# A minibinder for a phosphopantetheine-binding protein

The starting design was an 88-residue helical minibinder, set with its first and fourth helices against a phosphopantetheine-binding protein from Streptomycetaceae.

Target sequence: MSSSSAEENTLRALFAEVLELEPESVGLDDDFFNLGGHSQSAIQLVVRIRSRLGVKLSVGDVFAEPTASGLATRLTRAPKASPSIRRLPRGETTT

Starting design: MSELERLKRMAIELIERHADSFSPKARKAARIAKEILKSMVENDEGPPESVINALRELIRMLKEAEGRFNSIIRKLIALLELIVILAQ

Co-folded model of the target and the binder:
Amino acid sequence: MSSSSAEENTLRALFAEVLELEPESVGLDDDFFNLGGHSQSAIQLVVRIRSRLGVKLSVGDVFAEPTASGLATRLTRAPKASPSIRRLPRGETTT
Amino acid sequence: MSELERLKRMAIELIERHADSFSPKARKAARIAKEILKSMVENDEGPPESVINALRELIRMLKEAEGRFNSIIRKLIALLELIVILAQ
């Protein structure tokens, strides 16, 4: 049981939640858009990935890798969606 | 690169790669959409309403021309819809 396998299963569940499908009907290599995904559901998917996995993805990432397995790979390269401030004013000493 | 510019690039590449396989009506609509996307300037005001309305009409034409079974056209339609959303 690798961590990538856990992420893949989480993404399958998120596909199912967003598309209102049974979780077992979503395969690792099923294309989100072939399963019935569209523009609004892709937005919902990105929001849920950020909420559940703490990773900031764009909707473009979903189009580039529209499968649970492909997005799992993409997660290793995505910036973390953190509640912390992305940038403190370090070079801004103007005041 | 902005999200809007990334989606525009993806839509243009999809059209360039696949449009020859589309029906004549869908191919014409896709090629017009490509030219509109190429002409859109990234700025704070976004594109004119006439450009947005043109994209909406092309989306409608694509939905009518290929229907429910062409997965590549469905993906193109989704890209164009998101571009319209983000450009507003």

On binder helix 1, E3 and R6 made polar contacts with the target stretch from S58 to D61, while L7 lay against target V59 and M10 against target F63 and A64. On helix 4, K75, A78, L79 and L82 gathered around that same F63. They were flanked by R74, hydrogen-bonded to the backbone of target F33, and E81, hydrogen-bonded to target S39.

Every structure and every effect on binding described here was computed, with none measured. Each design was made from the running best, which at first was the starting design.

## Contacts along the target's S58 to F63 stretch

Given E3I and L79A, the first design was expected to fall far short of the running best in binding. Binder E3 had hydrogen-bonded to target S58 and the backbone of V59 and G60, and L79 had rested on target F63. Isoleucine cannot make those bonds, and alanine has much less reach. No reliable binding pose emerged, and either mutation could have been responsible.

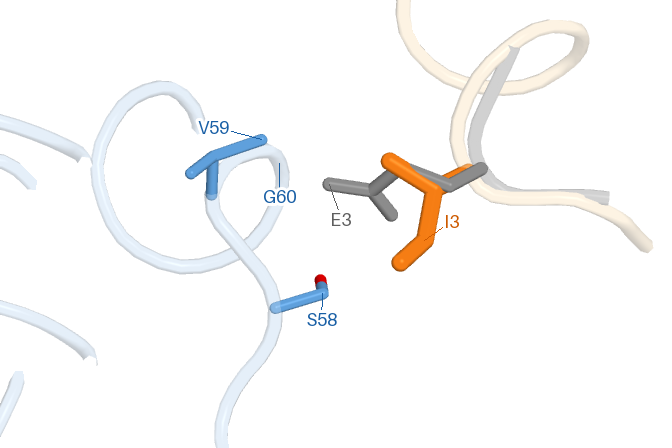
E3I overlaid on the earlier design's pose near target S58, V59 and G60, with the old side chain gray, the new one orange and target residues blue. The close-ups each come from a single predicted structure, whose polar contacts are dashed; a bond that most other predictions lack is treated as absent in the text.

Judged against the running best, L79Y conferred greatly diminished predicted binding. The binder could no longer be placed with confidence. Tyrosine might seem a natural partner for target F63, but its rigid ring and hydroxyl may not have fitted the space leucine occupied.

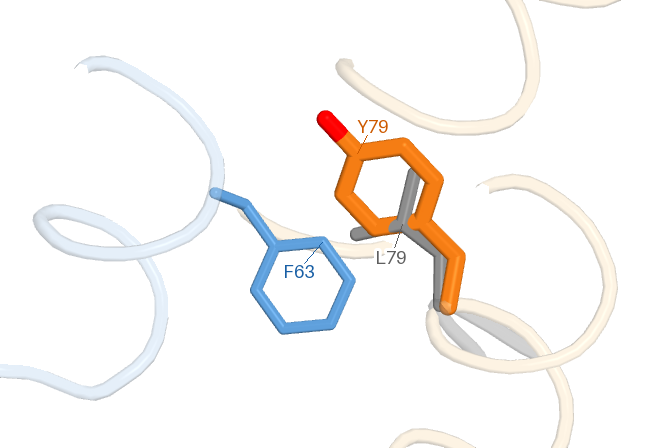
L79Y beside target F63.

According to the prediction, the L82E variant bound far worse than the running best. Binder L82 had nestled among target S39, I43, V59 and F63, and the variant had no dependable pose. Burying a carboxylate in such mostly nonpolar surroundings was probably too costly.

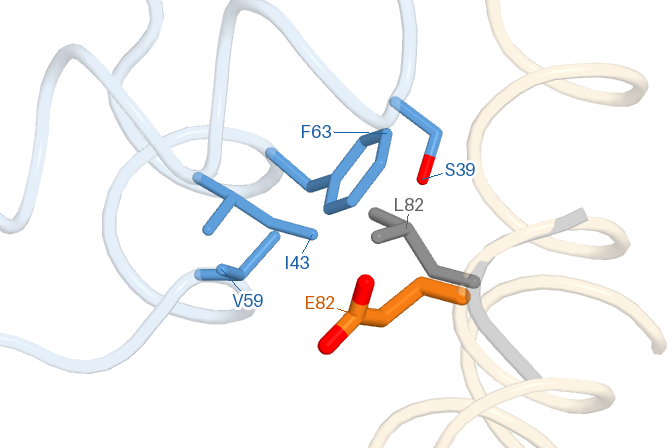
L82E among target S39, I43, V59 and F63.

With R6K, the design was expected to trail the running best by a wide margin. Binder R6 had hydrogen-bonded to target S58, lain against G60 and formed a salt bridge with D61, although it also sat near the like charge of target R74. Lysine kept the charge, yet the pose became uncertain. Arginine's longer reach and broad guanidinium group may have been needed to engage S58 and D61 together.

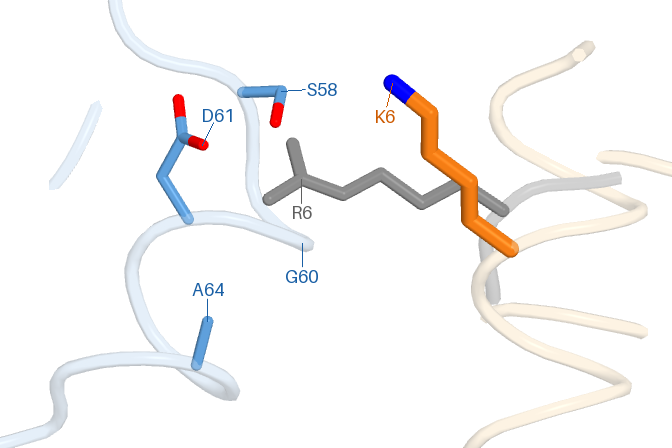
R6K near target S58, G60, D61 and A64.

## The surface around target V59, F33 and F63

Set against the running best, L7Q with K75I sharply weakened predicted binding. Binder L7 had touched target V59, and K75 had lain against target F33 and F63. The pair made one nonpolar contact polar and swapped a long, flexible side chain for a short, branched one. No trustworthy pose remained, and the two effects could not be separated.

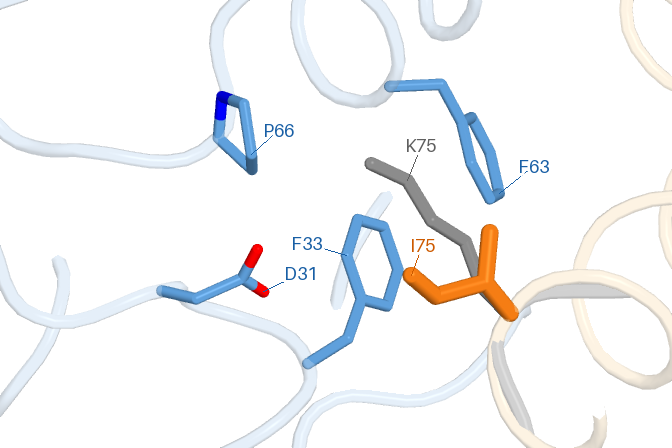
K75I overlaid on the earlier design's pose near target D31, F33, F63 and P66.

The prediction had the variant with L7S and I85V binding far worse than the running best, without a settled pose. Binder I85 had only grazed target Q40, so losing leucine's contact with target V59 seemed the likelier cause, though neither mutation was tested alone.

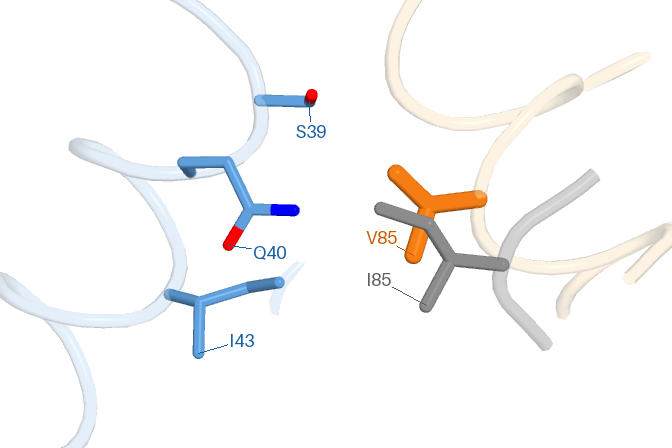
I85V near target S39, Q40 and I43.

Given K75W, the design was expected to fall well below the running best in binding. The contacts of binder K75 with target F33 and F63 gave way to an uncertain pose. Lysine's slender carbon chain can lie along aromatic rings while its charge stays in water, an arrangement that bulky tryptophan probably could not copy.

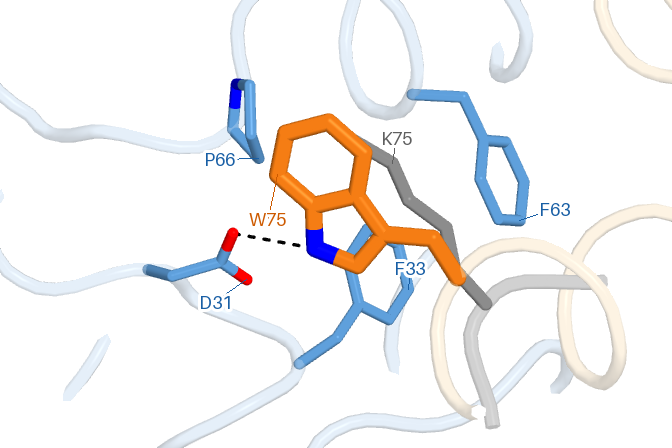
K75W near target D31, F33, F63 and P66.

Compared with the running best, L79I conferred diminished predicted binding, though the loss was smaller than with tyrosine. Here too the binder lacked a convincing pose. Isoleucine matches leucine in size but branches closer to the backbone, which suggested that the contact with target F63 depended on shape as well as hydrophobicity.

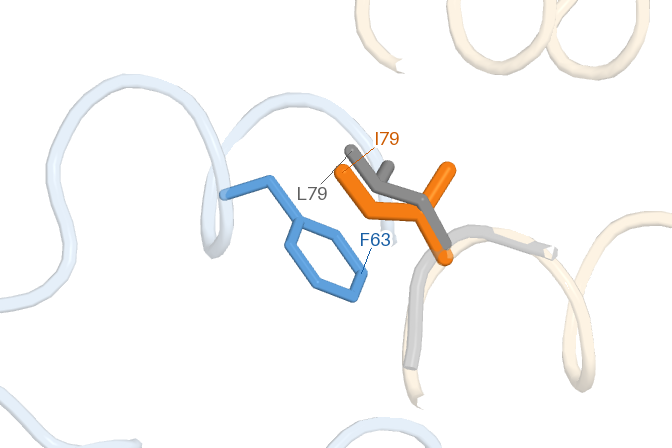
L79I beside target F63.

As modelled, the variant with M10W and L82Q bound far worse than the running best. Binder M10 had covered target F63 and A64, and L82 had filled the hollow by target I43 and V59. Added bulk at the first site or a polar amide at the second could explain why no firm pose was found.

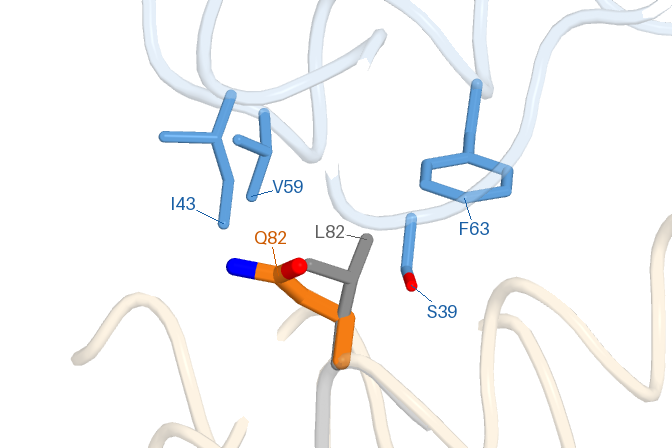
L82Q overlaid on the earlier design's pose among target S39, I43, V59 and F63.

## The binder's outer surface and helix 4

With S21R and I32E, the design was expected to surpass the running best in binding. Neither binder position, on helices 1 and 2 respectively, touched the target steadily before or after, so contacts did not explain the gain. The new charges may have favored the binder's own fold. Both mutations were carried forward in the new running best.

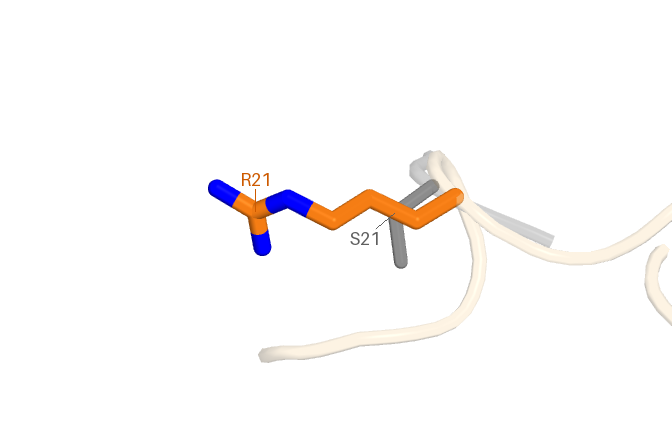
S21R, with no target residue close enough to be drawn.

Judged against this running best, L79F with E81Q greatly reduced predicted binding. Binder L79 had met target F63, and E81 had hydrogen-bonded to target S39. The variant could not be positioned reliably. A ring at 79 recalled the poor result with tyrosine, but removing the charge at 81 could also have weakened the bond to serine.

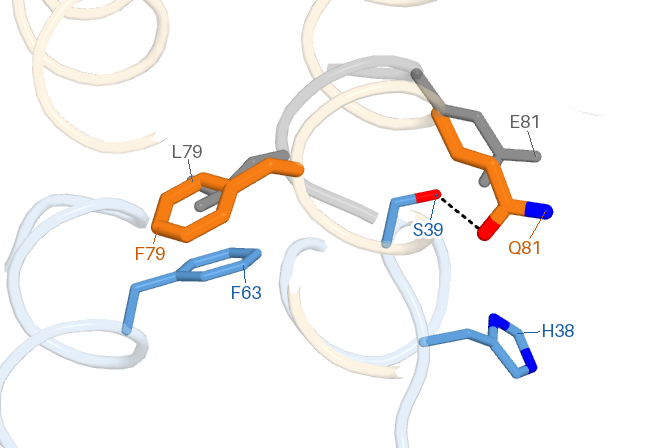
E81Q and L79F near target H38, S39 and F63.

According to the prediction, the A78S variant bound far worse than the running best. Serine touched the same target residues as alanine had, H38, S39 and F63, so the list of partners did not account for the drop. A hydroxyl enclosed without a hydrogen-bond partner was a plausible cause, as was serine's weaker preference for helices.

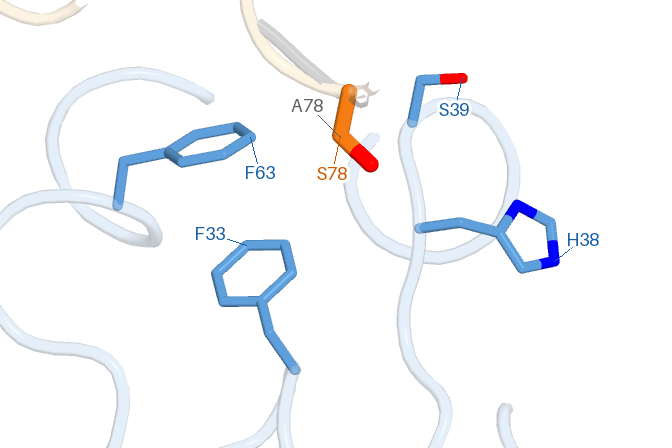
A78S among target F33, H38, S39 and F63.

Given S71G and I85M, the design was expected to outperform the running best in binding. Binder S71 had hydrogen-bonded to target N34, whereas glycine only brushed target F33 and N34. At the other end of the helix, I85 had made no steady contact, but methionine reached target I43. Binder R74 also gained a contact with target G36. The extra nonpolar contact or a closer seating of the helix may have outweighed the lost bond. Both mutations joined the running best, with the credit undivided.

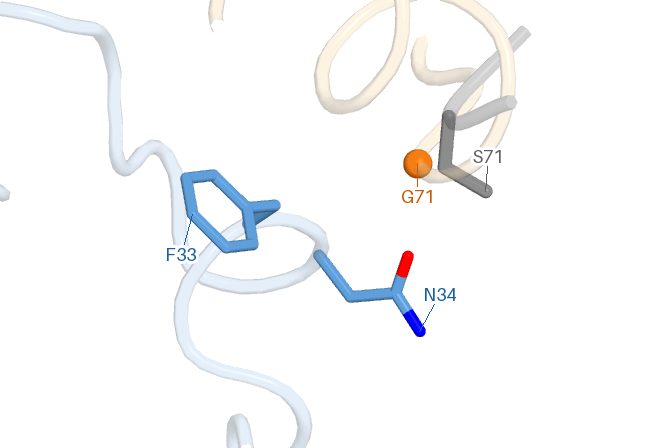
S71G next to target F33 and N34.

## Where helices 1 and 4 flank target F63

Relative to the running best, K75F conferred much poorer predicted binding. Binder K75 by now hydrogen-bonded to the backbone of target F63, besides lying against F33 and F63. Phenylalanine cannot supply that bond, and the pose was left in doubt. As with tryptophan, an aromatic ring appeared to be a poor substitute for a flexible chain with a polar tip.

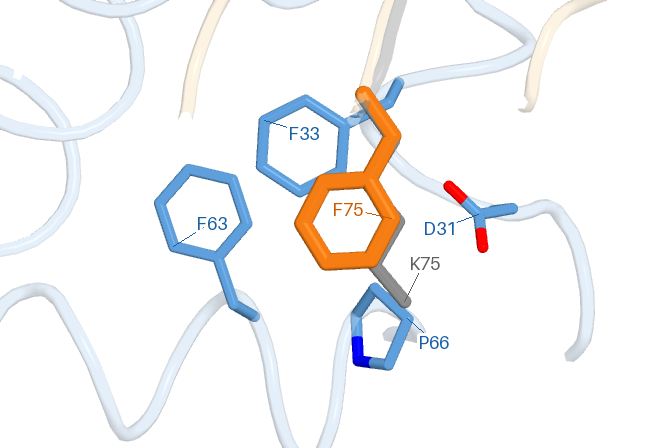
K75F overlaid on the earlier design's pose near target D31, F33, F63 and P66.

The variant with E3S and M10F was predicted to bind far worse than the running best. Serine at binder position 3 made no steady contact, giving up the hydrogen bonds to target S58, V59 and G60. Phenylalanine at 10 kept the contacts with target F63 and A64 and added G60. Meanwhile binder K75 traded its bond to the F63 backbone for a salt bridge with target D31. The lost bonds may have mattered more than the new contacts, although the larger ring could itself have disturbed the fit.

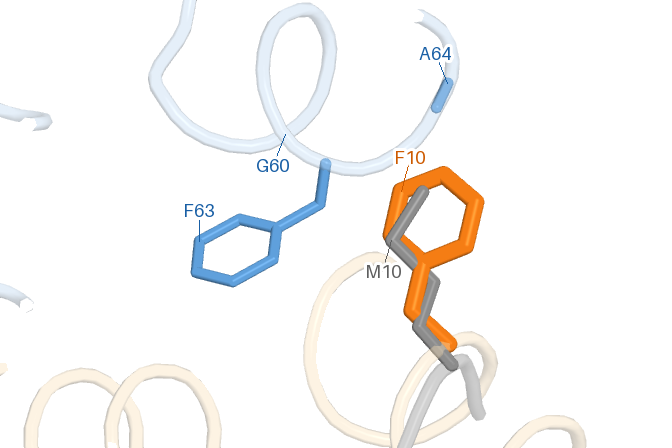
M10F against target G60, F63 and A64.

Given R74D and L82R, the design was expected to fall far short of the running best in binding. Binder R74 had bonded to the backbone of target F33 and touched G36, and aspartate cannot act as that hydrogen-bond donor. Arginine at 82 brought a large charged group to the nonpolar site by target I43, V59 and F63. Either change might explain the absence of a credible pose.

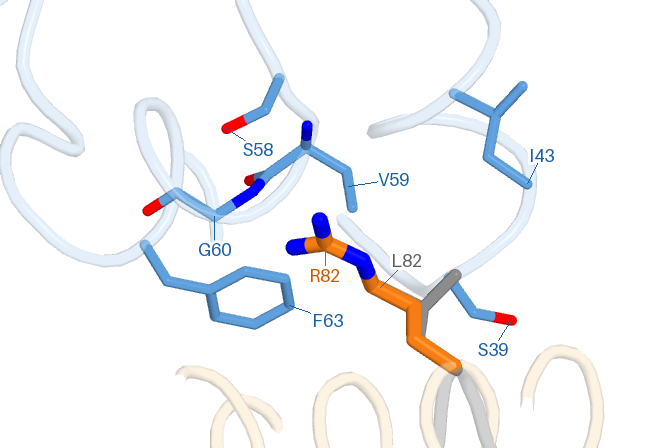
L82R overlaid on the earlier design's pose near target S39, I43, V59 and F63.

Judged against the running best, R6H with K75V lowered predicted binding severely and left the pose unresolved. Histidine is shorter than arginine and usually neutral, so it was unlikely to preserve the links to target S58 and D61. Valine could not replace lysine's bond to the backbone of target F63. Their separate costs remained unknown.

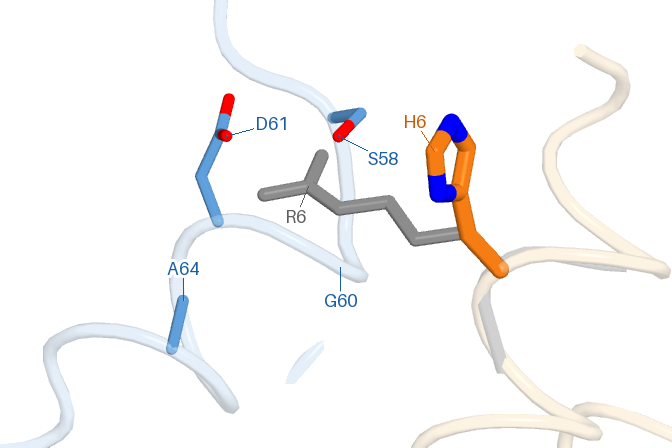
R6H overlaid on the earlier design's pose near target S58, G60, D61 and A64.

According to the prediction, the L82I variant bound better than the running best. Isoleucine touched the same target residues as leucine, S39, I43, V59 and F63, so no new partner explained the gain. It kept the site nonpolar and may have filled it more snugly. The mutation was retained.

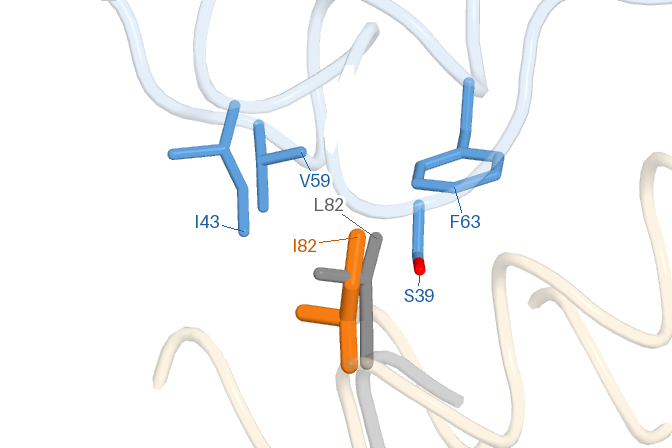
L82I among target S39, I43, V59 and F63.

## What the target wants from a binder

The best design overall carried S21R, I32E, S71G, L82I and I85M. It had a confidently modelled interface and was predicted to bind far better than the starting design.

Final design: MSELERLKRMAIELIERHADRFSPKARKAAREAKEILKSMVENDEGPPESVINALRELIRMLKEAEGRFNGIIRKLIALLEIIVMLAQ

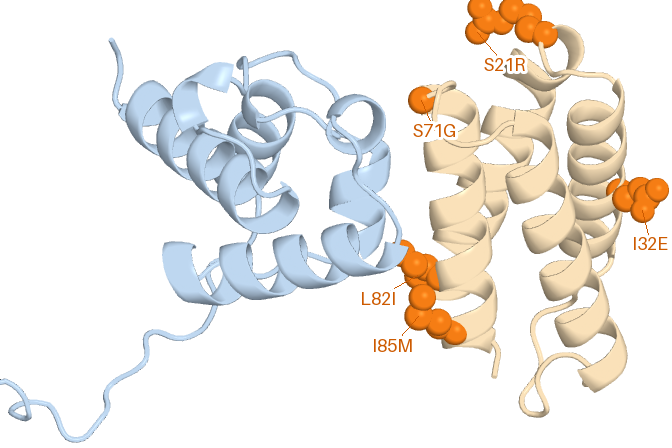
The whole final complex, with the target pale blue, the binder pale orange and side chains that differ from the start as orange spheres.

The predictions favored a closely fitted nonpolar cluster around target F63, which binder L7, M10, A78, L79 and I82 all touched in the final model. They preferred alanine to serine at 78, leucine to isoleucine or tyrosine at 79, and isoleucine to leucine at 82. Methionine at 85 extended the cluster to target I43, though its benefit, like the case for L7 and M10, rested on paired mutations.

Around this cluster, they favored long polar side chains: arginine at binder position 6 for target S58 and D61, and lysine at 75 for target F33 and F63. Binder E3, R74 and E81 supplied further hydrogen bonds, to the target's S58 to G60 stretch, F33 backbone and S39 respectively, but were never changed alone.

The predictions argued against polar or charged groups at binder positions 78 and 82, aromatic rings at 75 and 79, and shortening the side chains that made these hydrogen bonds. Even a swap between similar residues had to suit its site, since leucine to isoleucine improved predicted binding at 82 and weakened it at 79.